User: The site on this target, a DUF3427 domain-containing protein from Methanogenium, mixes many lysines and arginines with acidic and polar residues. How does a binder grip a surface so well suited to water?

Target: MNTSESLNLFSLYSRNDLKKLFQIEDATINNGIFKPKGHSSVWLFVTKNKTLDRTNYYDDLSDRKLTFEGQTAGRTDGMILDHEEDGNEIILFYREKRDEHPKYAFKYCGRFQYVSHSRDKPKRFDLHAMDLGVSDS

Starting 67-residue helical minibinder: MTLEEQLEEAKELAKKYPKFKKDLDFLVRKYEEHIAQLEKEGEVYEKELAELEDLFAEHKEFIKESQ

Predicted starting complex, target first:
């Protein structure tokens, strides 16, 4: 099952909404990178500006480019690096800050494709949107 | 509020609200990991801690909404 087929682009979904909609009981949904059992989909939860944030982070969505940092220990890196080989889509739930939307919801921004990474502990990933507008090739 | 105080709050909420226990136990493990990292290396990963604090606030709101 591809999660993207049951979602509406730019609609708002909280973690609670997603748990109800897809019957998720796995607490690892609380990670920033999550693979629900029975889906061919990796879910990214990205908050650009963390609460009481006085530091710059490298998590950013601009046009069609997502840049984000993985876990420092790298436990979920393989979900991103190998997503095409594993037959999984990557889908993005994005918010500018925790309370940008009611109920701490994220905006569903569609599917993304892994492009590259740099650094380590944590890796910094670069992904490109597949569902956001493309004016030219 | 200190990391230890946040850890104890998460433990208390996990006990008080069984419906949310799986998610709150996840948060407890994450707070324990950060406390251990601080004790071992004298520092924490600030971005991951900020994300954890946001996540805890998110779940406290889910509990409040369920009342």
């Amino acid at each position: 099952m591809n999660t993207s087929e049951s979602l509406n682009l730019f609609s708002l979904y909280s973690r609670n909404d997603l748990k109800k909609l897809f019957q998720i009981e796995d607490a690892t949904i609380n990670n920033g990178i999550f693979k629900p059992k029975g889906h061919s989909s990796v879910w990214l939860f990205v908050t650009k500006n963390k609460t009481l944030d006085r530091t710059n982070y490298y998590d950013d969505l601009s046009d069609r480019k997502l840049t984000f940092e993985g876990q420092t220990a790298g436990r979920t890196d393989g979900m991103i690096l190998d997503h095409e080989e594993d037959g999984n889509e990557i889908i993005l739930f994005y918010r500018e800050k925790r309370d940008e939307h009611p109920k701490y919801a994220f905006k569903y921004c569609g599917r993304f494709q892994y492009v590259s990474h740099s650094r380590d502990k944590p890796k910094r990933f670069d992904l490109h949107a597949m569902d956001l507008g493309v004016s030219d090739s | 509020m200190t990391l230890e105080e946040q850890l104890e709050e998460a433990k208390e909420l996990a006990k008080k609200y069984p419906k949310f226990k799986k998610d709150l136990d996840f948060l407890v493990r994450k707070y324990e990991e950060h406390i251990a990292q601080l004790e071992k290396e004298g520092e924490v990963y600030e971005k991951e801690l900020a994300e954890l604090e946001d996540l805890f606030a998110e779940h406290k709101e889910f509990i409040k909404e369920s009342q």

Expert: Burying polar groups costs them their hydration, so contacts have to repay that through charge pairing, hydrogen bonding or close packing. Every structure and outcome here is a computed prediction, unconfirmed by experiment.

User: Call the best design so far the template. Should the binder substitution F26K be avoided?

Expert: Yes, predicted binding drops sharply. F26, in the binder's second helix, lies against target A27, T28, N30 and N31. Lysine leaves no reliable pose, suggesting that this patch needs the broad, uncharged ring.

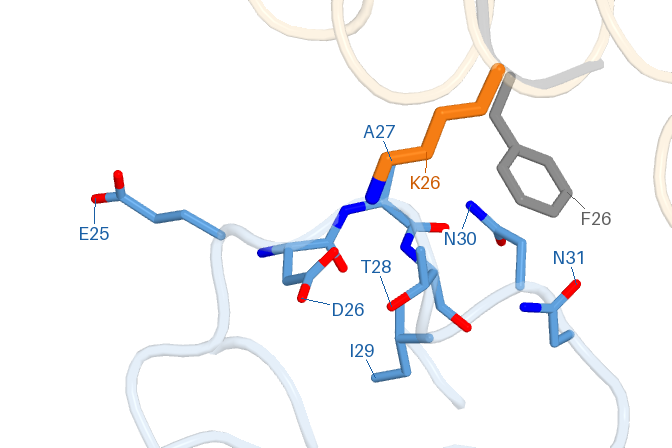
F26K overlaid on the earlier pose near target A27, T28, N30 and N31, with the old side chain gray, the new orange and the target's residues blue. Dashes in these pictures mark polar contacts in a single prediction; a bond that most other predictions lack is treated as absent in the text.

User: Where does E39K land relative to the template?

Expert: Above it in the prediction, so it becomes the template. Neither side chain at this second-helix position keeps hold of the target, and the contacts leave the gain unexplained.

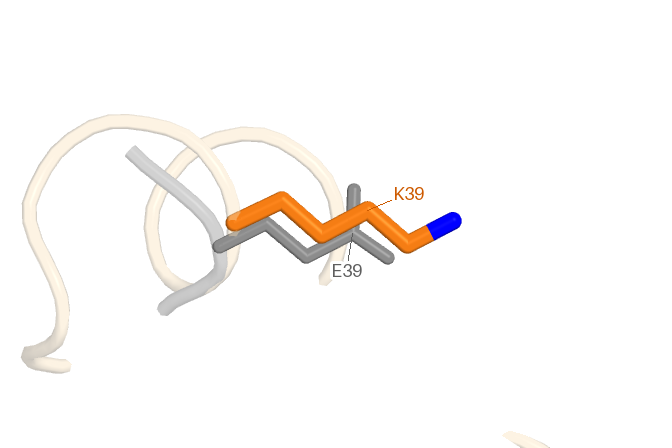
E39K, with no target residue near enough to draw.

User: Does E51L/E65P strengthen or weaken the complex?

Expert: It weakens the modelled complex. In the third helix, leucine still touches target K50 but gives up E51's salt bridge to it, and the pose shifts. Position 65 makes no lasting contact, though proline may disturb the helix, so either substitution could be responsible.

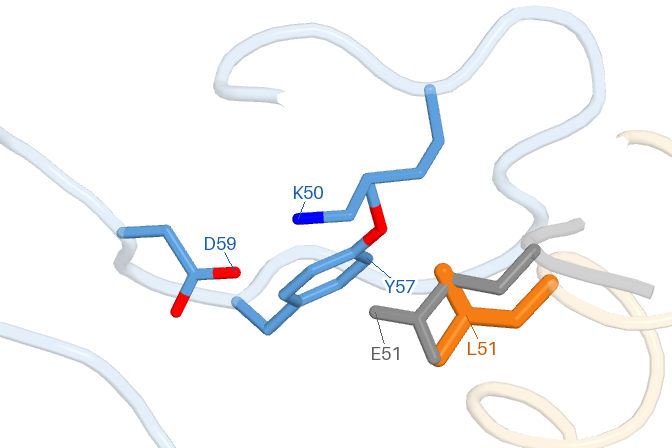
E51L beside target K50, Y57 and D59.

User: Say whether E46S/H59L hurts or helps.

Expert: It hurts predicted binding. Both sit in the third helix. Serine loses E46's salt bridge to target R54, and leucine loses H59's hydrogen bond to target N30. This variant cannot separate the costs.

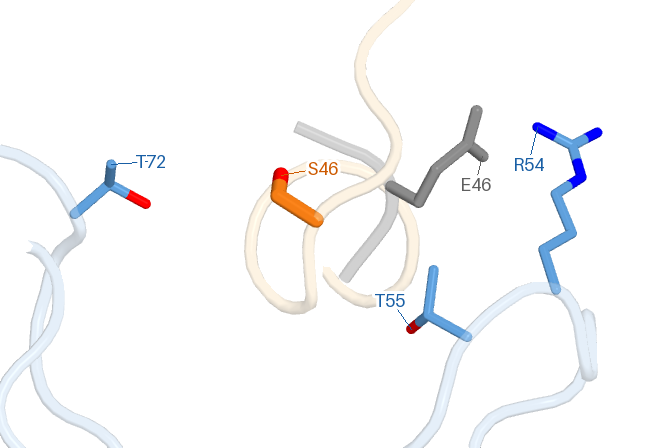
E46S near target R54, T55 and T72.

User: Does D54Y favour binding or disfavour it?

Expert: The prediction strongly disfavours it. D54, midway along the third helix, hydrogen-bonds to target T51 and pairs with target R98. With tyrosine no dependable pose emerges, perhaps because the ring is too large for that space.

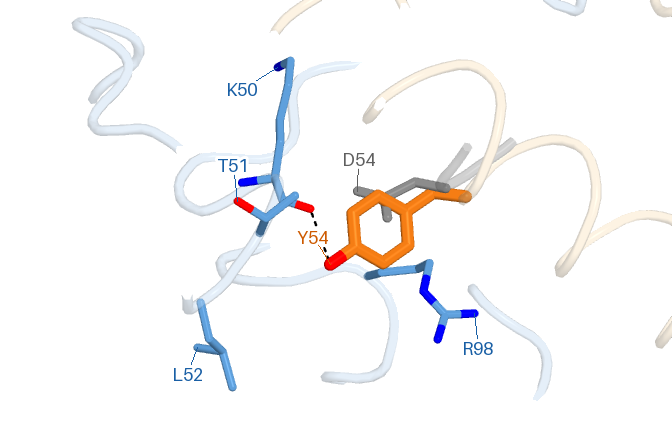
D54Y among target K50, T51, L52 and R98.

User: In which direction does F62D push binding?

Expert: Upward, by prediction, and it joins the template. Late in the third helix, F62 rests against target N16, whereas aspartate hydrogen-bonds to it. A polar partner plausibly suits that amide better.

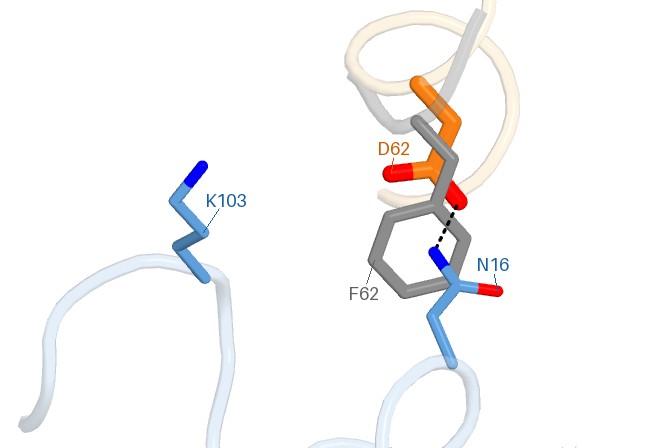
F62D with target N16 and K103.

User: Should K47Y/E53V be avoided?

Expert: Yes, expected binding falls. Tyrosine replaces binder K47's salt bridge to target D59 with a hydrogen bond and loses its bond to the target's E69 backbone. Valine touches target L52 just as E53 does, so the lost charge pair is the likelier cause.

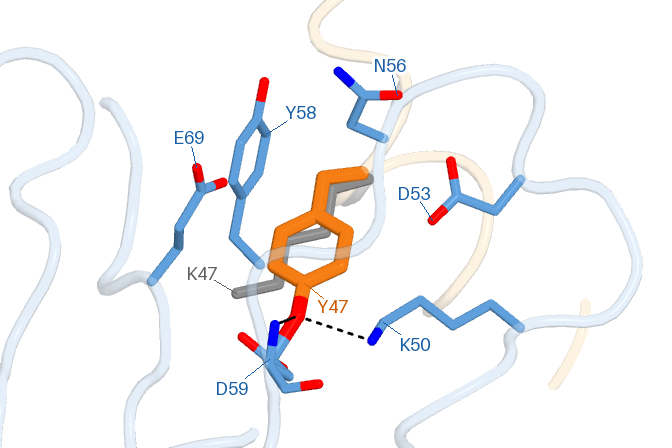
K47Y near target K50, D59 and E69.

User: Where does E58D land?

Expert: Below the template in predicted binding. Binder E58 pairs with target R95 and lies against R98 and Y104. The shorter aspartate pairs with both arginines but leaves Y104, while binder D54 loses its R98 bridge. Reach seems to matter as well as charge.

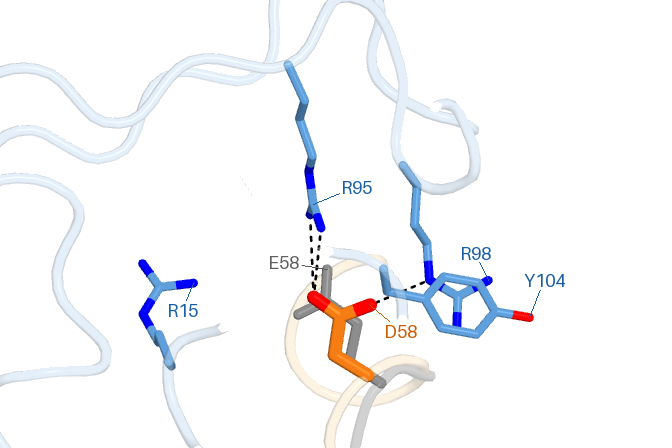
E58D among target R15, R95, R98 and Y104.

User: Does D23N/F26M strengthen or weaken the complex?

Expert: It greatly weakens the predicted complex, leaving no trustworthy pose. The template's D23 pairs with target K19 and hydrogen-bonds to target N30. Removing its charge and the F26 ring together leaves their shares unclear.

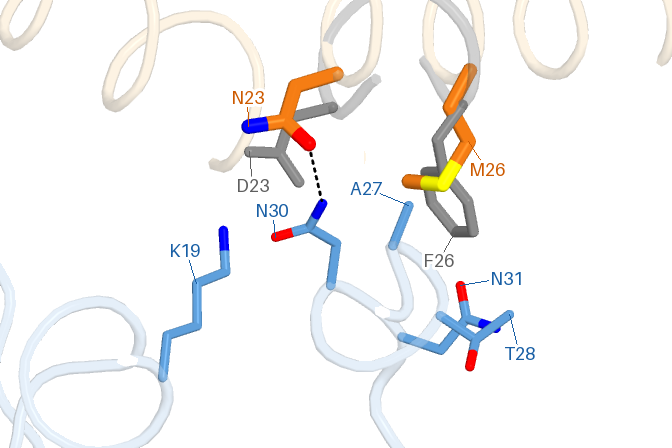
D23N/F26M beside target K19, A27, T28, N30 and N31.

User: Say whether H59L alone hurts or helps.

Expert: It badly hurts computed binding, and the placement becomes uncertain. Leucine cannot supply histidine's hydrogen bond to target N30. E46S/H59L fares less badly on an earlier template, so the penalty seems to depend on context.

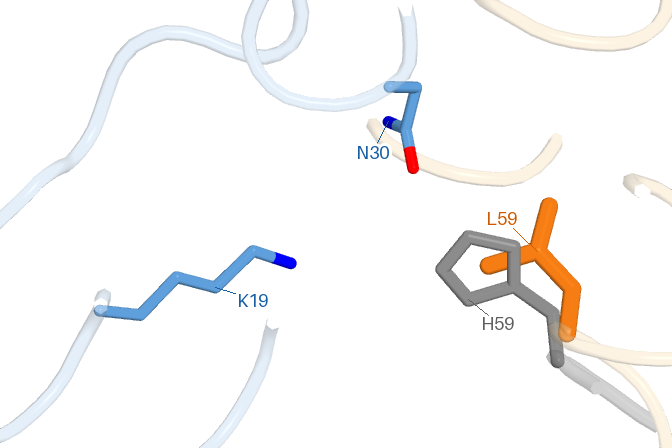
H59L overlaid on the earlier pose near target K19 and N30.

User: Does E48D favour binding or disfavour it?

Expert: Neither, the prediction suggests, so the template stands. Early in the third helix, either acid hydrogen-bonds to the side chain and backbone of target T72, which may explain the tolerance. Binder D54 loses its bridge to target R98 with no evident net cost.

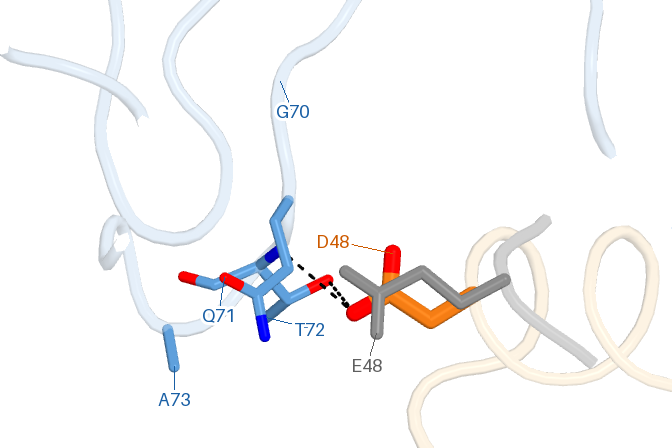
E48D beside target G70, Q71, T72 and A73.

User: In which direction does E33D/Y45V push binding?

Expert: Steeply downward in the prediction, with no reliable pose. In the template, second-helix E33 only grazes target R75, and Y45, in a loop, rests on target T72. These modest contacts hardly explain so large a fall.

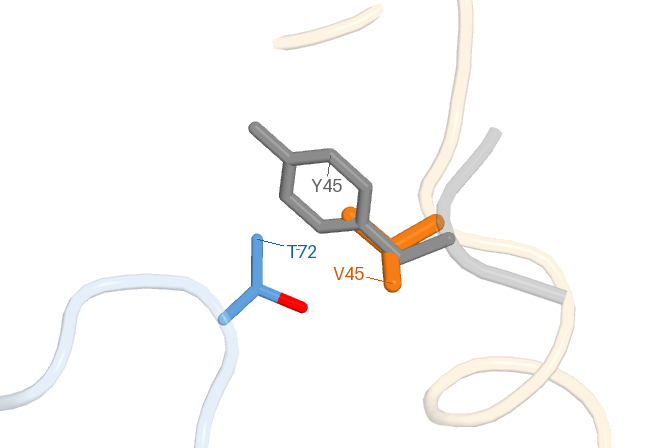
Y45V beside target T72.

User: Should E51Q/E58L be avoided?

Expert: Yes, modelled binding declines. Glutamine lets go of target K50, and leucine keeps contact with target Y104 but loses the salt bridge to target R95. Removing acids that face positive charges is a plausible cause, though neither is isolated.

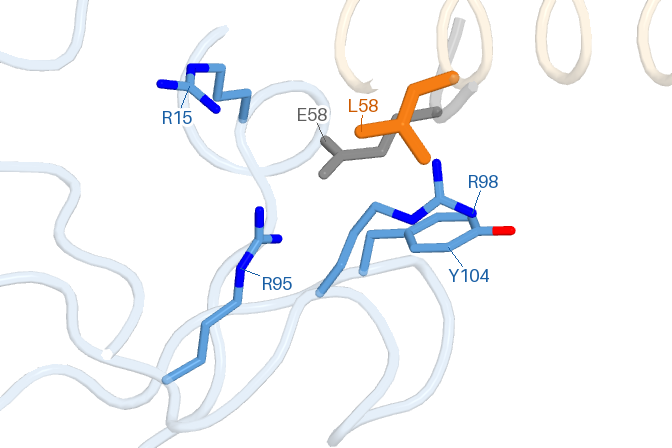
E58L among target R15, R95, R98 and Y104.

User: Where does V28I/H59L land?

Expert: Far below the template in the prediction, without a dependable pose. V28, in the second helix, has no lasting target contact. H59L alone does similar damage, so losing the bond to target N30 could suffice.

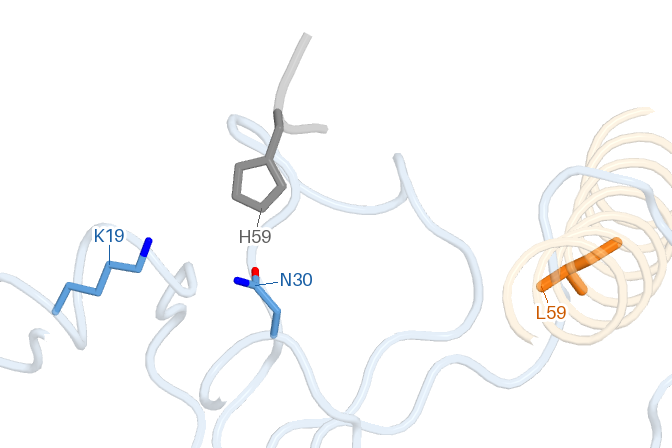
H59L overlaid on the earlier pose beside target K19 and N30.

User: Does Y45S/E61F strengthen or weaken the complex?

Expert: It strengthens the predicted complex, and both substitutions carry forward. E61, in the third helix, touches target Y104, while phenylalanine lies against both Y104 and K103, plausibly using the aromatic ring and the lysine's hydrocarbon stem. Binder E58 trades target R95 for contact with R15. Serine only brushes target T72, so Y45's ring looks dispensable here, but neither substitution earns sole credit.

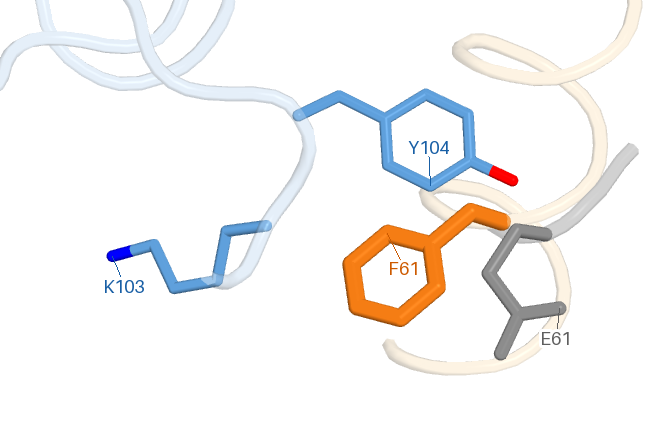
E61F with target K103 and Y104.

User: Say whether E33I/L55Q hurts or helps.

Expert: It hurts predicted binding severely. Isoleucine removes the salt bridge that E33 makes to target R75 in this template. Glutamine, in the third helix, still meets target R15 and N30, but puts a polar group where leucine fits. Either could contribute.

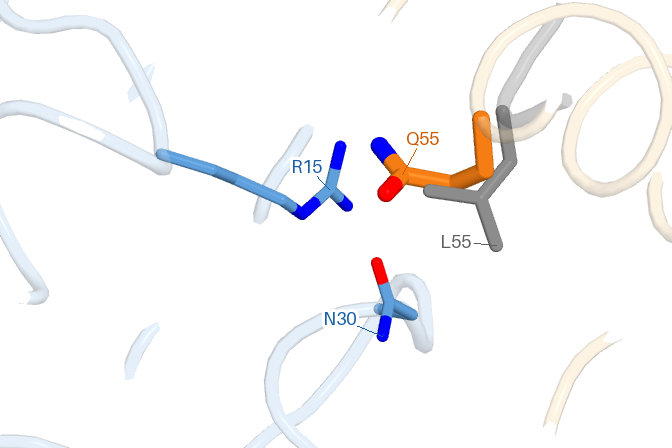
L55Q beside target R15 and N30.

User: Does E33R/H59F favour binding or disfavour it?

Expert: The prediction disfavours it. Arginine turns the pairing with target R75 into a meeting of like charges, and phenylalanine touches target N30 without histidine's hydrogen bond. Both look costly, though a pose survives.

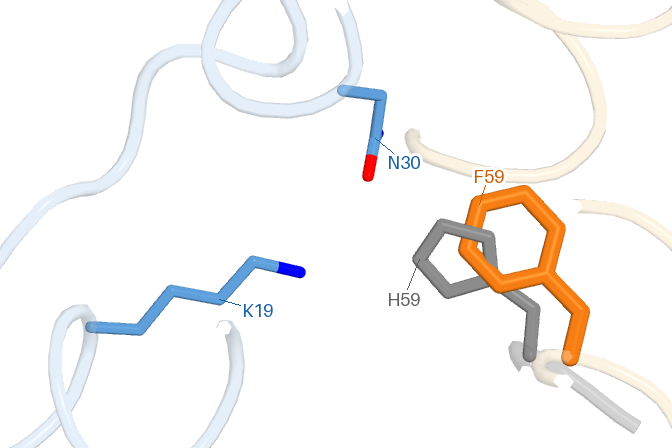
H59F near target K19 and N30.

User: In which direction does D54I/D62N push binding?

Expert: Upward in the prediction, making it the template. Isoleucine gives up the polar bonds to target T51 and R98 and nestles against target K50 and R98, probably along their hydrocarbon stems. Asparagine only skims target N16. Credit cannot be divided, but the acid at 54 appears dispensable, which fits bulk being tyrosine's problem.

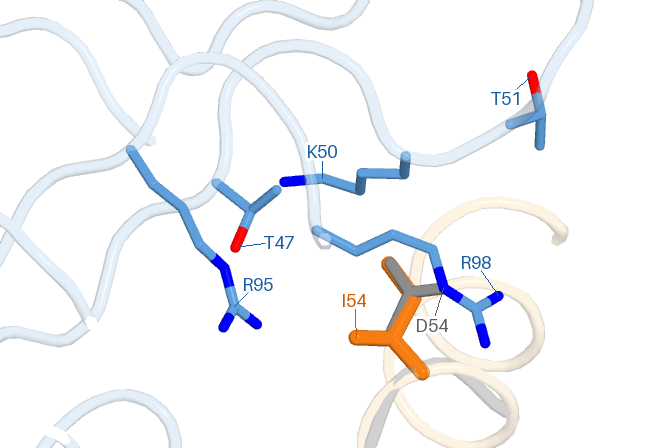
D54I among target K50, T51, R95 and R98.

User: Which design is best overall, and what does this target want?

Expert: That variant is, with predicted binding far above the start and a confidently modelled interface. Relative to the start, it carries E39K/Y45S/D54I/E61F/F62N.

Final sequence: MTLEEQLEEAKELAKKYPKFKKDLDFLVRKYEEHIAQLKKEGEVSEKELAELEILFAEHKFNIKESQ

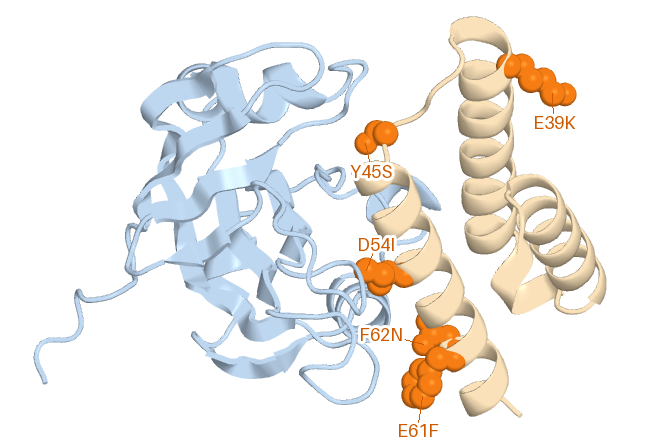
The whole final complex, with the target pale blue, the binder pale orange and side chains that differ from the start as orange spheres.

Expert: The predictions favour surrounding target N30 with the binder's aromatic F26, hydrogen-bonding H59 and D23, and nonpolar L55. They favour matched charges too: binder D23 with target K19, E33 with R75, E51 with K50, and K47 with D59 and E69. Position 58 prefers a long acid that reaches an arginine and target Y104, while either acid serves at 48.

They also favour a compact hydrophobe at 54, an aromatic at 61 and a small polar residue at 62, though the evidence for 54 and 61, like that for most charge pairs, comes from combined substitutions. They argue against lysine at 26, tyrosine at 54, aspartate at 58, leucine at 59, and stripping charges from the pairs above.